Side-chain swaps in a nanobody designed against an EthD family reductase

The starting design was a nanobody (VHH) modelled against an EthD family reductase from Pseudonocardia, with its CDR1 and CDR3 loops lying across a patch of helix and strand. Nothing was measured in a lab, so every structure and every effect here is a computed prediction. Numbering runs sequentially along each chain and follows no antibody scheme.

Target sequence: MYLLTATYAHPDDPERFLAHFRDVHSPIVRRFPGLRHLSWSRCETADGTPPPDHLIARVGFADRESALAALASPAGKEAVDDLALFAGAGVRIDLGEEVVEL

Starting nanobody: EVQLLESGGGLVQPGGSLRLSCAASGRTFNLFSIGWFRQAPGKGREFVATINTDGSTTYYGDSVKGRFTISRDNSKNTAYLQMNSLRAEDTAVYYCAALFHFFPLSPDPEKYWYWGQGTQVTVSS

Backbone model:
Amino acid sequence: MYLLTATYAHPDDPERFLAHFRDVHSPIVRRFPGLRHLSWSRCETADGTPPPDHLIARVGFADRESALAALASPAGKEAVDDLALFAGAGVRIDLGEEVVEL
Amino acid sequence: EVQLLESGGGLVQPGGSLRLSCAASGRTFNLFSIGWFRQAPGKGREFVATINTDGSTTYYGDSVKGRFTISRDNSKNTAYLQMNSLRAEDTAVYYCAALFHFFPLSPDPEKYWYWGQGTQVTVSS
Repeated sequence: MYLLTATYAHPDDPERFLAHFRDVHSPIVRRFPGLRHLSWSRCETADGTPPPDHLIARVGFADRESALAALASPAGKEAVDDLALFAGAGVRIDLGEEVVEL
Repeated sequence: EVQLLESGGGLVQPGGSLRLSCAASGRTFNLFSIGWFRQAPGKGREFVATINTDGSTTYYGDSVKGRFTISRDNSKNTAYLQMNSLRAEDTAVYYCAALFHFFPLSPDPEKYWYWGQGTQVTVSS
């Protein structure tokens, strides 16, 4: 798969962040054309200390062209527009091919 | 959506300098390439300059190359346009615009997703 990975910084209000992400942002992403995979995890550390980032989301496509087409779609623009409403603490977004070894 | 606000425009004599700023709301600025465009009365939008997300790549319109410098400071969520050796034909409303970084840098204003309201630059004796 080809992955779009979004890494979110710690928000001022984690409960509001998660509610918006789950109830608003994730549904927008589910409308991406060519979507093959959507998952996310709340970050933590082995010793319970604060992790460097808050949440990591993974959005999967068949290939690079499919990922770029999804971002260029109306749903793709809606998702990027929506980042300003809940990801104000910051987000990094990376694209790359997932090499599956198992 | 990203909100953009231009500042730093004004009246300046030919040969003078101005520095424009484009401030972005929130901390998603690092996701966007930035373009500067200008529009003189009765004309279409003219490409001025563009810069990628980390500032490593810039392009300039032919009419401003060598006189204008685009830059950005992601820690301040702000892009800049340093305008030197200003001429009467540089008189225009200057707009900053943003495009999501996975798309190529572009001189085409129709590719940009978000736009500021503009700042007036007047070059007059």

In the nanobody's CDR3, Phe100 and Phe102 bridged the target's helical Leu71 and strand residue Ile93, with Phe100 also reaching Val80 and Phe102 reaching Asp94 and Leu95. Phe103 lay on target Leu71 and Ala72, Trp113 lay on Lys77 and Val80, and Tyr114 hydrogen bonded to Asp81. In CDR1, Arg27 met the target's loop at Gly88, Asn30 and Leu31 met the strand around Val91, and Phe32 rested on Val80. Framework residue Glu1 made a backbone hydrogen bond with target Asp81.

Thr28Val, in CDR1, was predicted to stabilize the complex. Threonine had only grazed target Leu83, Ala87 and Val91, whereas valine settled against Leu83 and Ala84 on the helix. The two side chains are nearly the same shape, so trading a hydroxyl for a methyl probably just suited this nonpolar spot better. The variant became the running best.

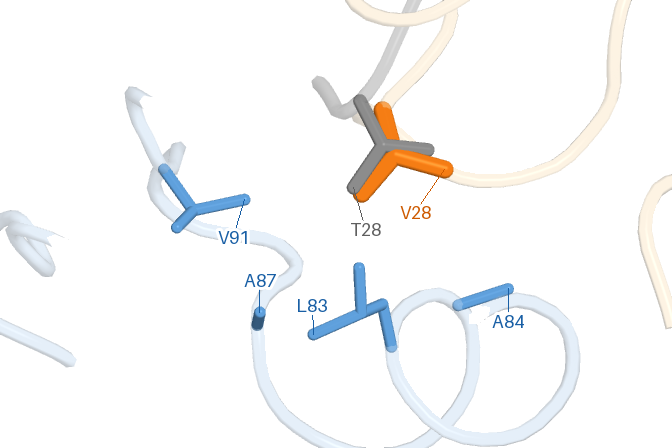
Thr28Val beside target Leu83, Ala84, Ala87 and Val91, with the old side chain gray, the new one orange and target residues blue. Each close-up shows one of several predicted models, with close polar atoms joined by dashes; the description keeps to bonds found in a majority of the models.

With Tyr114Phe, in CDR3, the modelled interface improved. The ring stayed against target Asp81 but gave up its hydrogen bond. Elsewhere, binder Val2 gained a backbone hydrogen bond to Asp81, Phe103 reached target Leu68 and Trp113 reached Leu71, while Asn30 lost its bond to Val91 and Phe102 left Leu71. Removing the hydroxyl may have let the nanobody seat itself more favorably. This swap was carried forward alongside Val28.

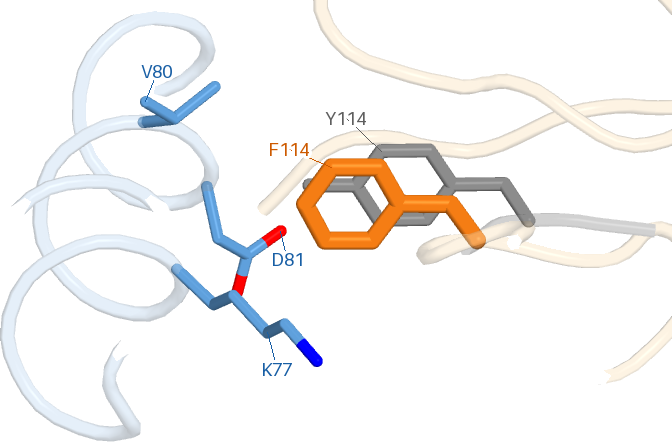
Tyr114Phe with target Lys77, Val80 and Asp81.

Leu31Glu, in CDR1, had a strongly negative predicted effect. Leucine had rested on target Ile93. Glutamate lay along Val91 and Arg92 and hydrogen bonded to the Ile93 backbone, while binder Phe102 regained Leu71 and Arg27 came off Gly88. The new bond likely could not repay the cost of stripping water from a carboxylate beside nonpolar strand residues. Leu31 stayed.

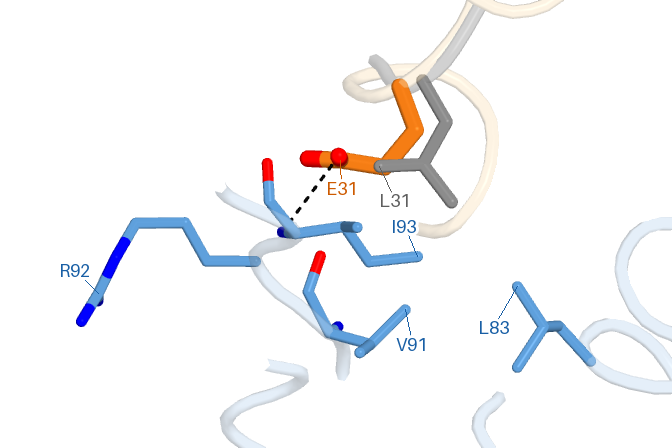
Leu31Glu with target Leu83, Val91, Arg92 and Ile93.

Phe114Glu was predicted to destabilize the complex severely. A negative charge now sat close to target Asp81, where the neutral ring had been, and both the Val2 bond to Asp81 and the Phe103 contact with Leu68 disappeared. Repulsion between the acids, on top of losing the ring, is a reasonable explanation. The running best was unchanged.

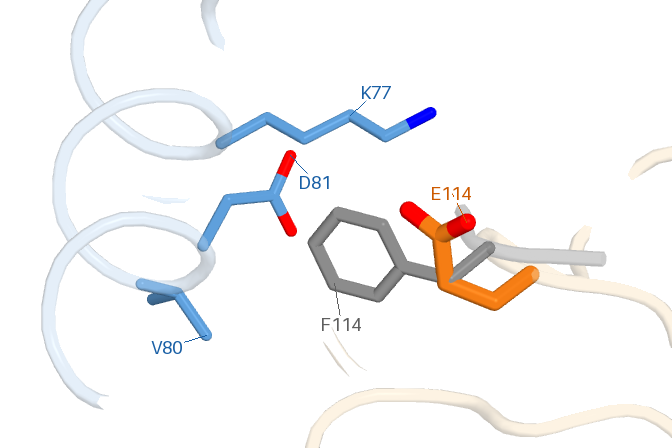
Phe114Glu with target Lys77, Val80 and Asp81.

Under Phe100Asp, in CDR3, the modelled interface deteriorated sharply. Phenylalanine had spanned target Leu71, Val80 and Ile93, but aspartate only brushed Val80. Those target side chains offer a carboxylate neither a countercharge nor a hydrogen bond, so placing a charge among them was probably costly. The swap was dropped.

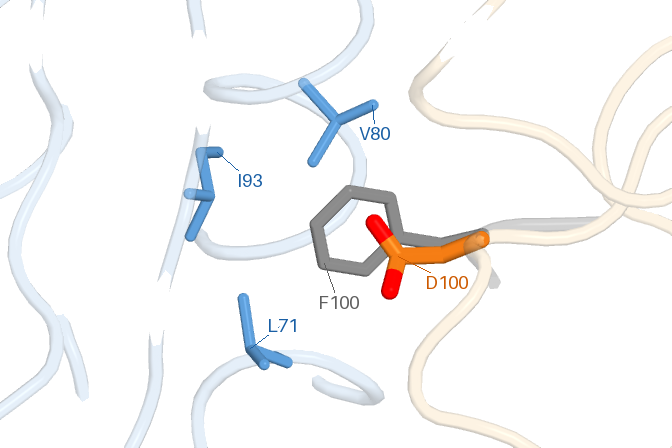
Phe100Asp with target Leu71, Val80 and Ile93.

For Arg27Gly, in CDR1, the predicted effect was positive. Arginine had leaned on target Gly88, and glycine barely reached Ala87 and Gly88, so the contacts do not explain the gain. Perhaps glycine's backbone freedom suited the loop, or a charged side chain was a burden there. The running best now carried Arg27Gly+Thr28Val+Tyr114Phe.

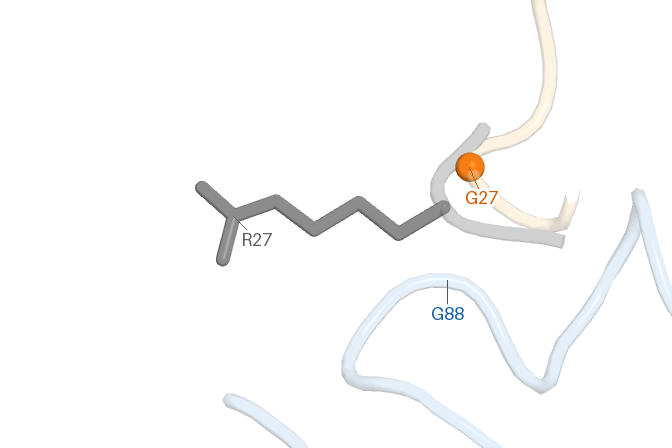
Arg27Gly next to target Gly88.

Phe114Tyr, which put the original residue back, was predicted to destabilize the complex. The hydrogen bond to target Asp81 returned, but Val2 lost its own bond to Asp81, Phe103 left Leu68 and Trp113 left Leu71. These were the very contacts that had arrived with Phe114, which supports the idea that the hydroxyl came at the expense of the fit elsewhere. Phenylalanine was retained.

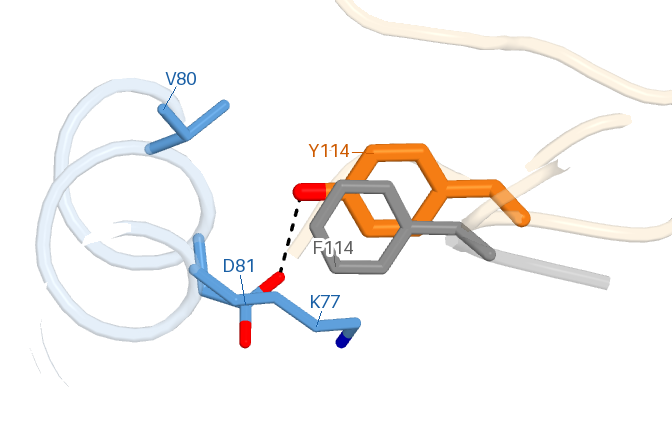
Phe114Tyr with target Lys77, Val80 and Asp81.

Gly27Asp made the modelled interface deteriorate. Aspartate rested against target Gly88, much as arginine had, where glycine made only glancing contact. With residues of either charge ranking below glycine, the sign of the charge seemed less relevant than having a side chain at all, though no other neutral residue had been tried. Gly27 remained.

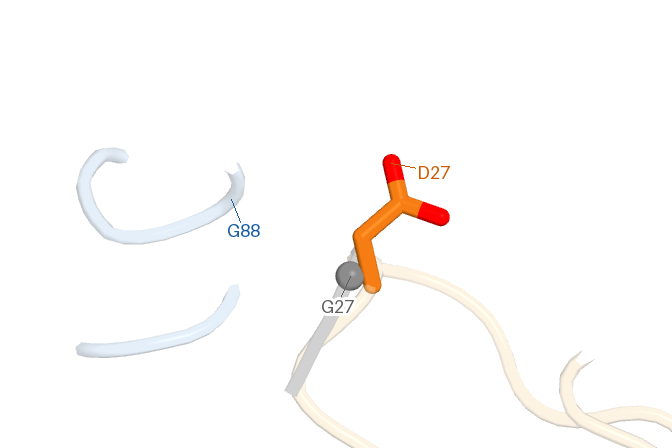
Gly27Asp next to target Gly88.

Gly26Trp, also in CDR1, was predicted to be heavily destabilizing. Glycine had skimmed target Ala84 and Gly88, and tryptophan pressed onto Ala84. That added contact does not account for the result. The large ring may have crowded the helix, or the loop may have needed a backbone shape that glycine adopts more easily. It was not adopted.

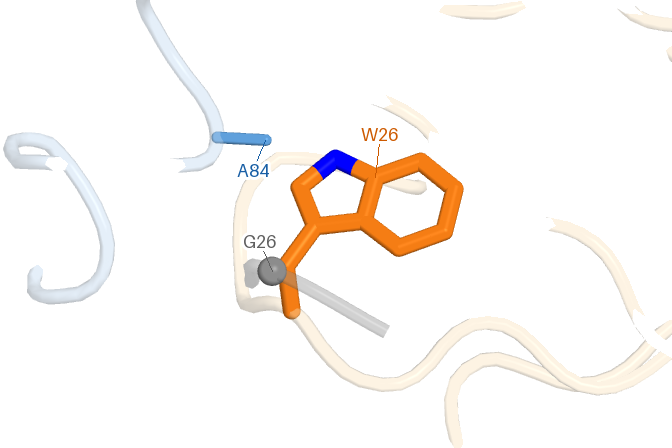
Gly26Trp next to target Ala84.

The predicted effect of Phe114Lys was negative by a wide margin. Lysine kept contact with target Asp81 and added a salt bridge, which on paper looks attractive. Exposed salt bridges often yield little, however, because both partners are already well hydrated. Since glutamate had also fared much worse and tyrosine less badly, the position appeared to prefer a ring, ideally a nonpolar one, over either charge. Phe114 held its place.

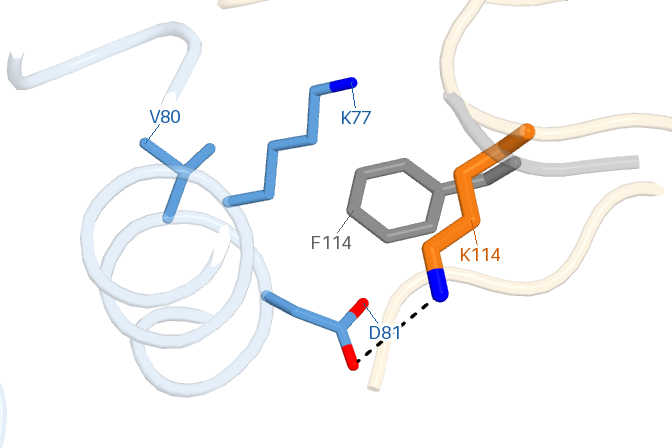
Phe114Lys with target Lys77, Val80 and Asp81.

Phe100Trp caused a large deterioration in the modelled interface. Tryptophan still touched target Val80 and Ile93, but exchanged Leu71 for Leu83. Its partners were all nonpolar, so the likelier problem was that the bigger ring system fitted poorly between helix and strand. The running best kept Phe100.

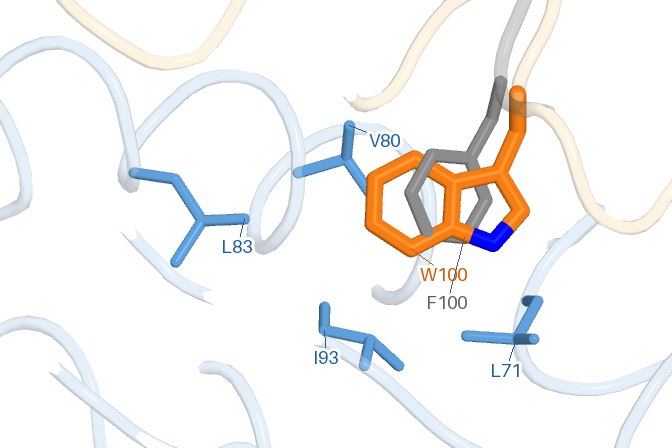
Phe100Trp with target Leu71, Val80, Leu83 and Ile93.

Phe103Asp, in CDR3, was predicted to destabilize the complex greatly. The ring had covered Leu68, Leu71 and Ala72 on the target's helix, and aspartate found no lasting contact. A short, charged side chain presumably left that greasy surface uncovered and offered nothing in return. This variant was discarded.

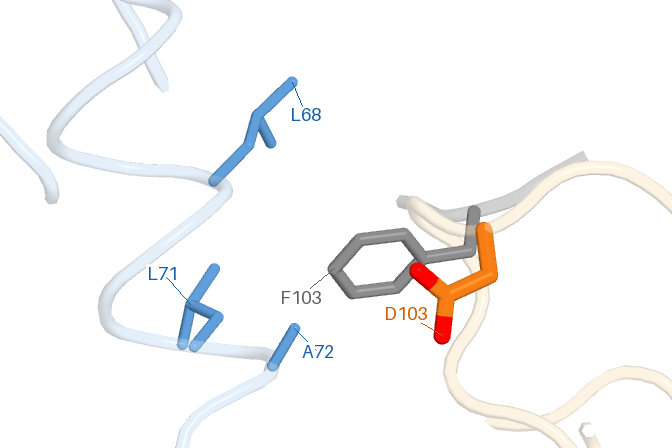
Phe103Asp with target Leu68, Leu71 and Ala72.

For Phe32Ile, in CDR1, the predicted effect was strongly negative. Phenylalanine had sat on target Val80, while isoleucine had no consistent partner. Binder Asn30 recovered its bond to the Val91 backbone and Phe114 reached Val80, evidently without making up the loss. Being hydrophobic was apparently not enough here, and the reach or flat shape of the ring may have mattered. Phe32 stayed.

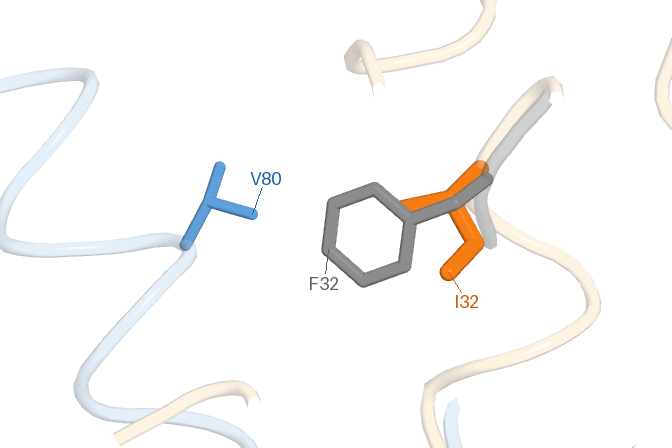
Phe32Ile next to target Val80.

With Phe32Tyr the modelled interface also deteriorated badly. In place of the ring's contact with target Val80, the prediction gave no reliable binding arrangement, so there were no new contacts to interpret. One possibility is that the site had no room or partner for a hydroxyl. Taken with isoleucine, this suggested a narrow preference for phenylalanine, which was kept.

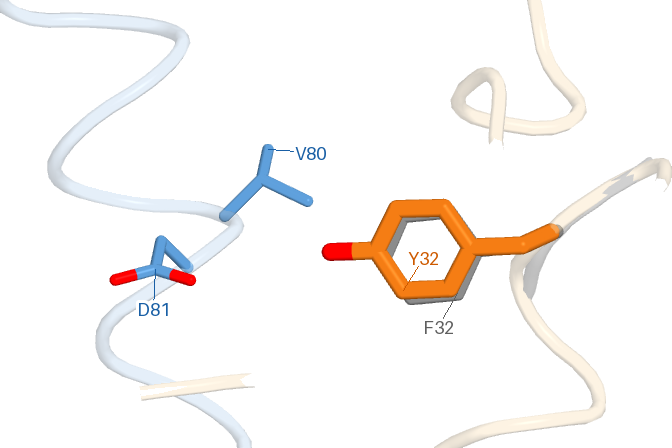
Phe32Tyr with target Val80 and Asp81.

Leu31Phe was predicted to be strongly destabilizing. In the running best, leucine only lightly touched target Leu83, Val91 and Ile93, and phenylalanine packed against all of them. Meanwhile binder Phe102 gained Leu71 and lost Asp94. The contacts give no clear cause, though the extra bulk might have nudged the loops out of place. As with glutamate, more contact at this position came with a poorer prediction, and leucine remained.

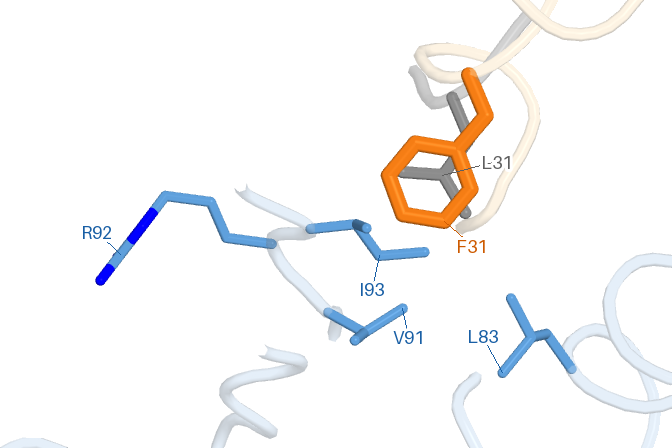
Leu31Phe with target Leu83, Val91, Arg92 and Ile93.

Phe100Val left the modelled interface essentially unchanged. Valine did not hold the ring's contacts with target Leu71, Val80 and Ile93, but binder Phe102 picked up Leu71 while leaving Asp94, and Phe114 picked up Val80. Those rings may have compensated. Losing the Phe100 contacts was therefore tolerable in itself, which points to charge for aspartate and bulk for tryptophan as their likely faults. With no gain, the running best stood.

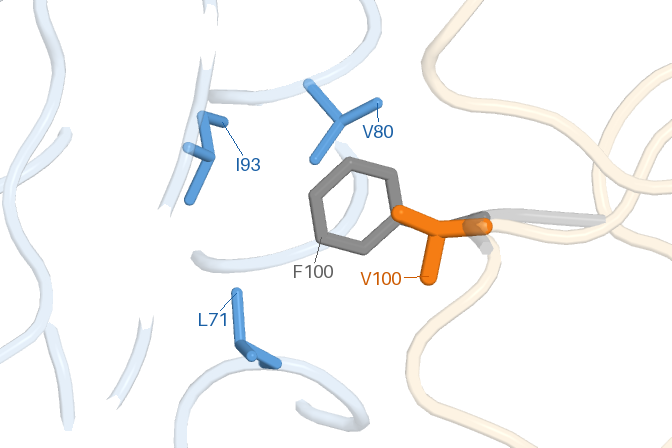
Phe100Val with target Leu71, Val80 and Ile93.

The best design overall was Arg27Gly+Thr28Val+Tyr114Phe. It was predicted to form a far more stable complex than the start, and its interface was modelled with confidence.

Final nanobody: EVQLLESGGGLVQPGGSLRLSCAASGGVFNLFSIGWFRQAPGKGREFVATINTDGSTTYYGDSVKGRFTISRDNSKNTAYLQMNSLRAEDTAVYYCAALFHFFPLSPDPEKYWFWGQGTQVTVSS

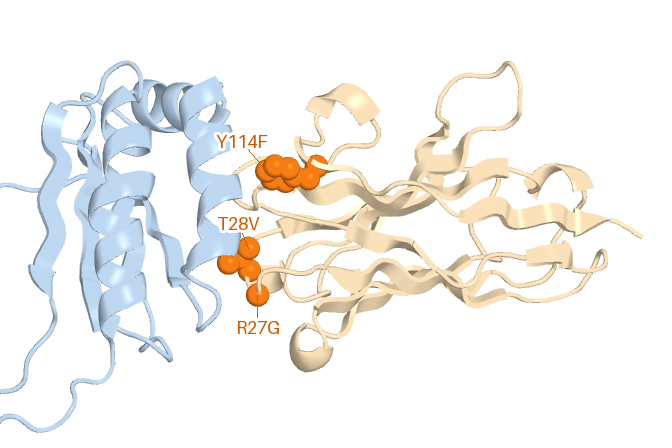
The whole final complex, with the target pale blue, the binder pale orange and the side chains that differ from the start as orange spheres.

The predictions favored a binder that covers this target's nonpolar patch with closely fitted, uncharged side chains. That meant Phe103 on target Leu68, Leu71 and Ala72, Phe32 on Val80, Val28 on Leu83 and Ala84, and Phe114 on Asp81, whose hydrogen bonds came from the backbone of binder Glu1 and Val2. Position 100 accepted phenylalanine or the smaller valine. Phe102 on the target's strand and Trp113 on Leu71, Lys77 and Val80 also carried the modelled interface, but neither was varied. In CDR1, glycine at 26 and 27 and leucine at 31 were preferred despite touching the target only lightly.

The predictions disfavored charge at binder positions 27, 31, 100, 103 and 114, extra bulk at 26, 31 and 100, a hydroxyl at 28, 32 and 114, and isoleucine in place of the ring at 32. A new hydrogen bond, salt bridge or packing contact did not by itself earn a better prediction, and the size and nonpolar character of each side chain appeared to count for more.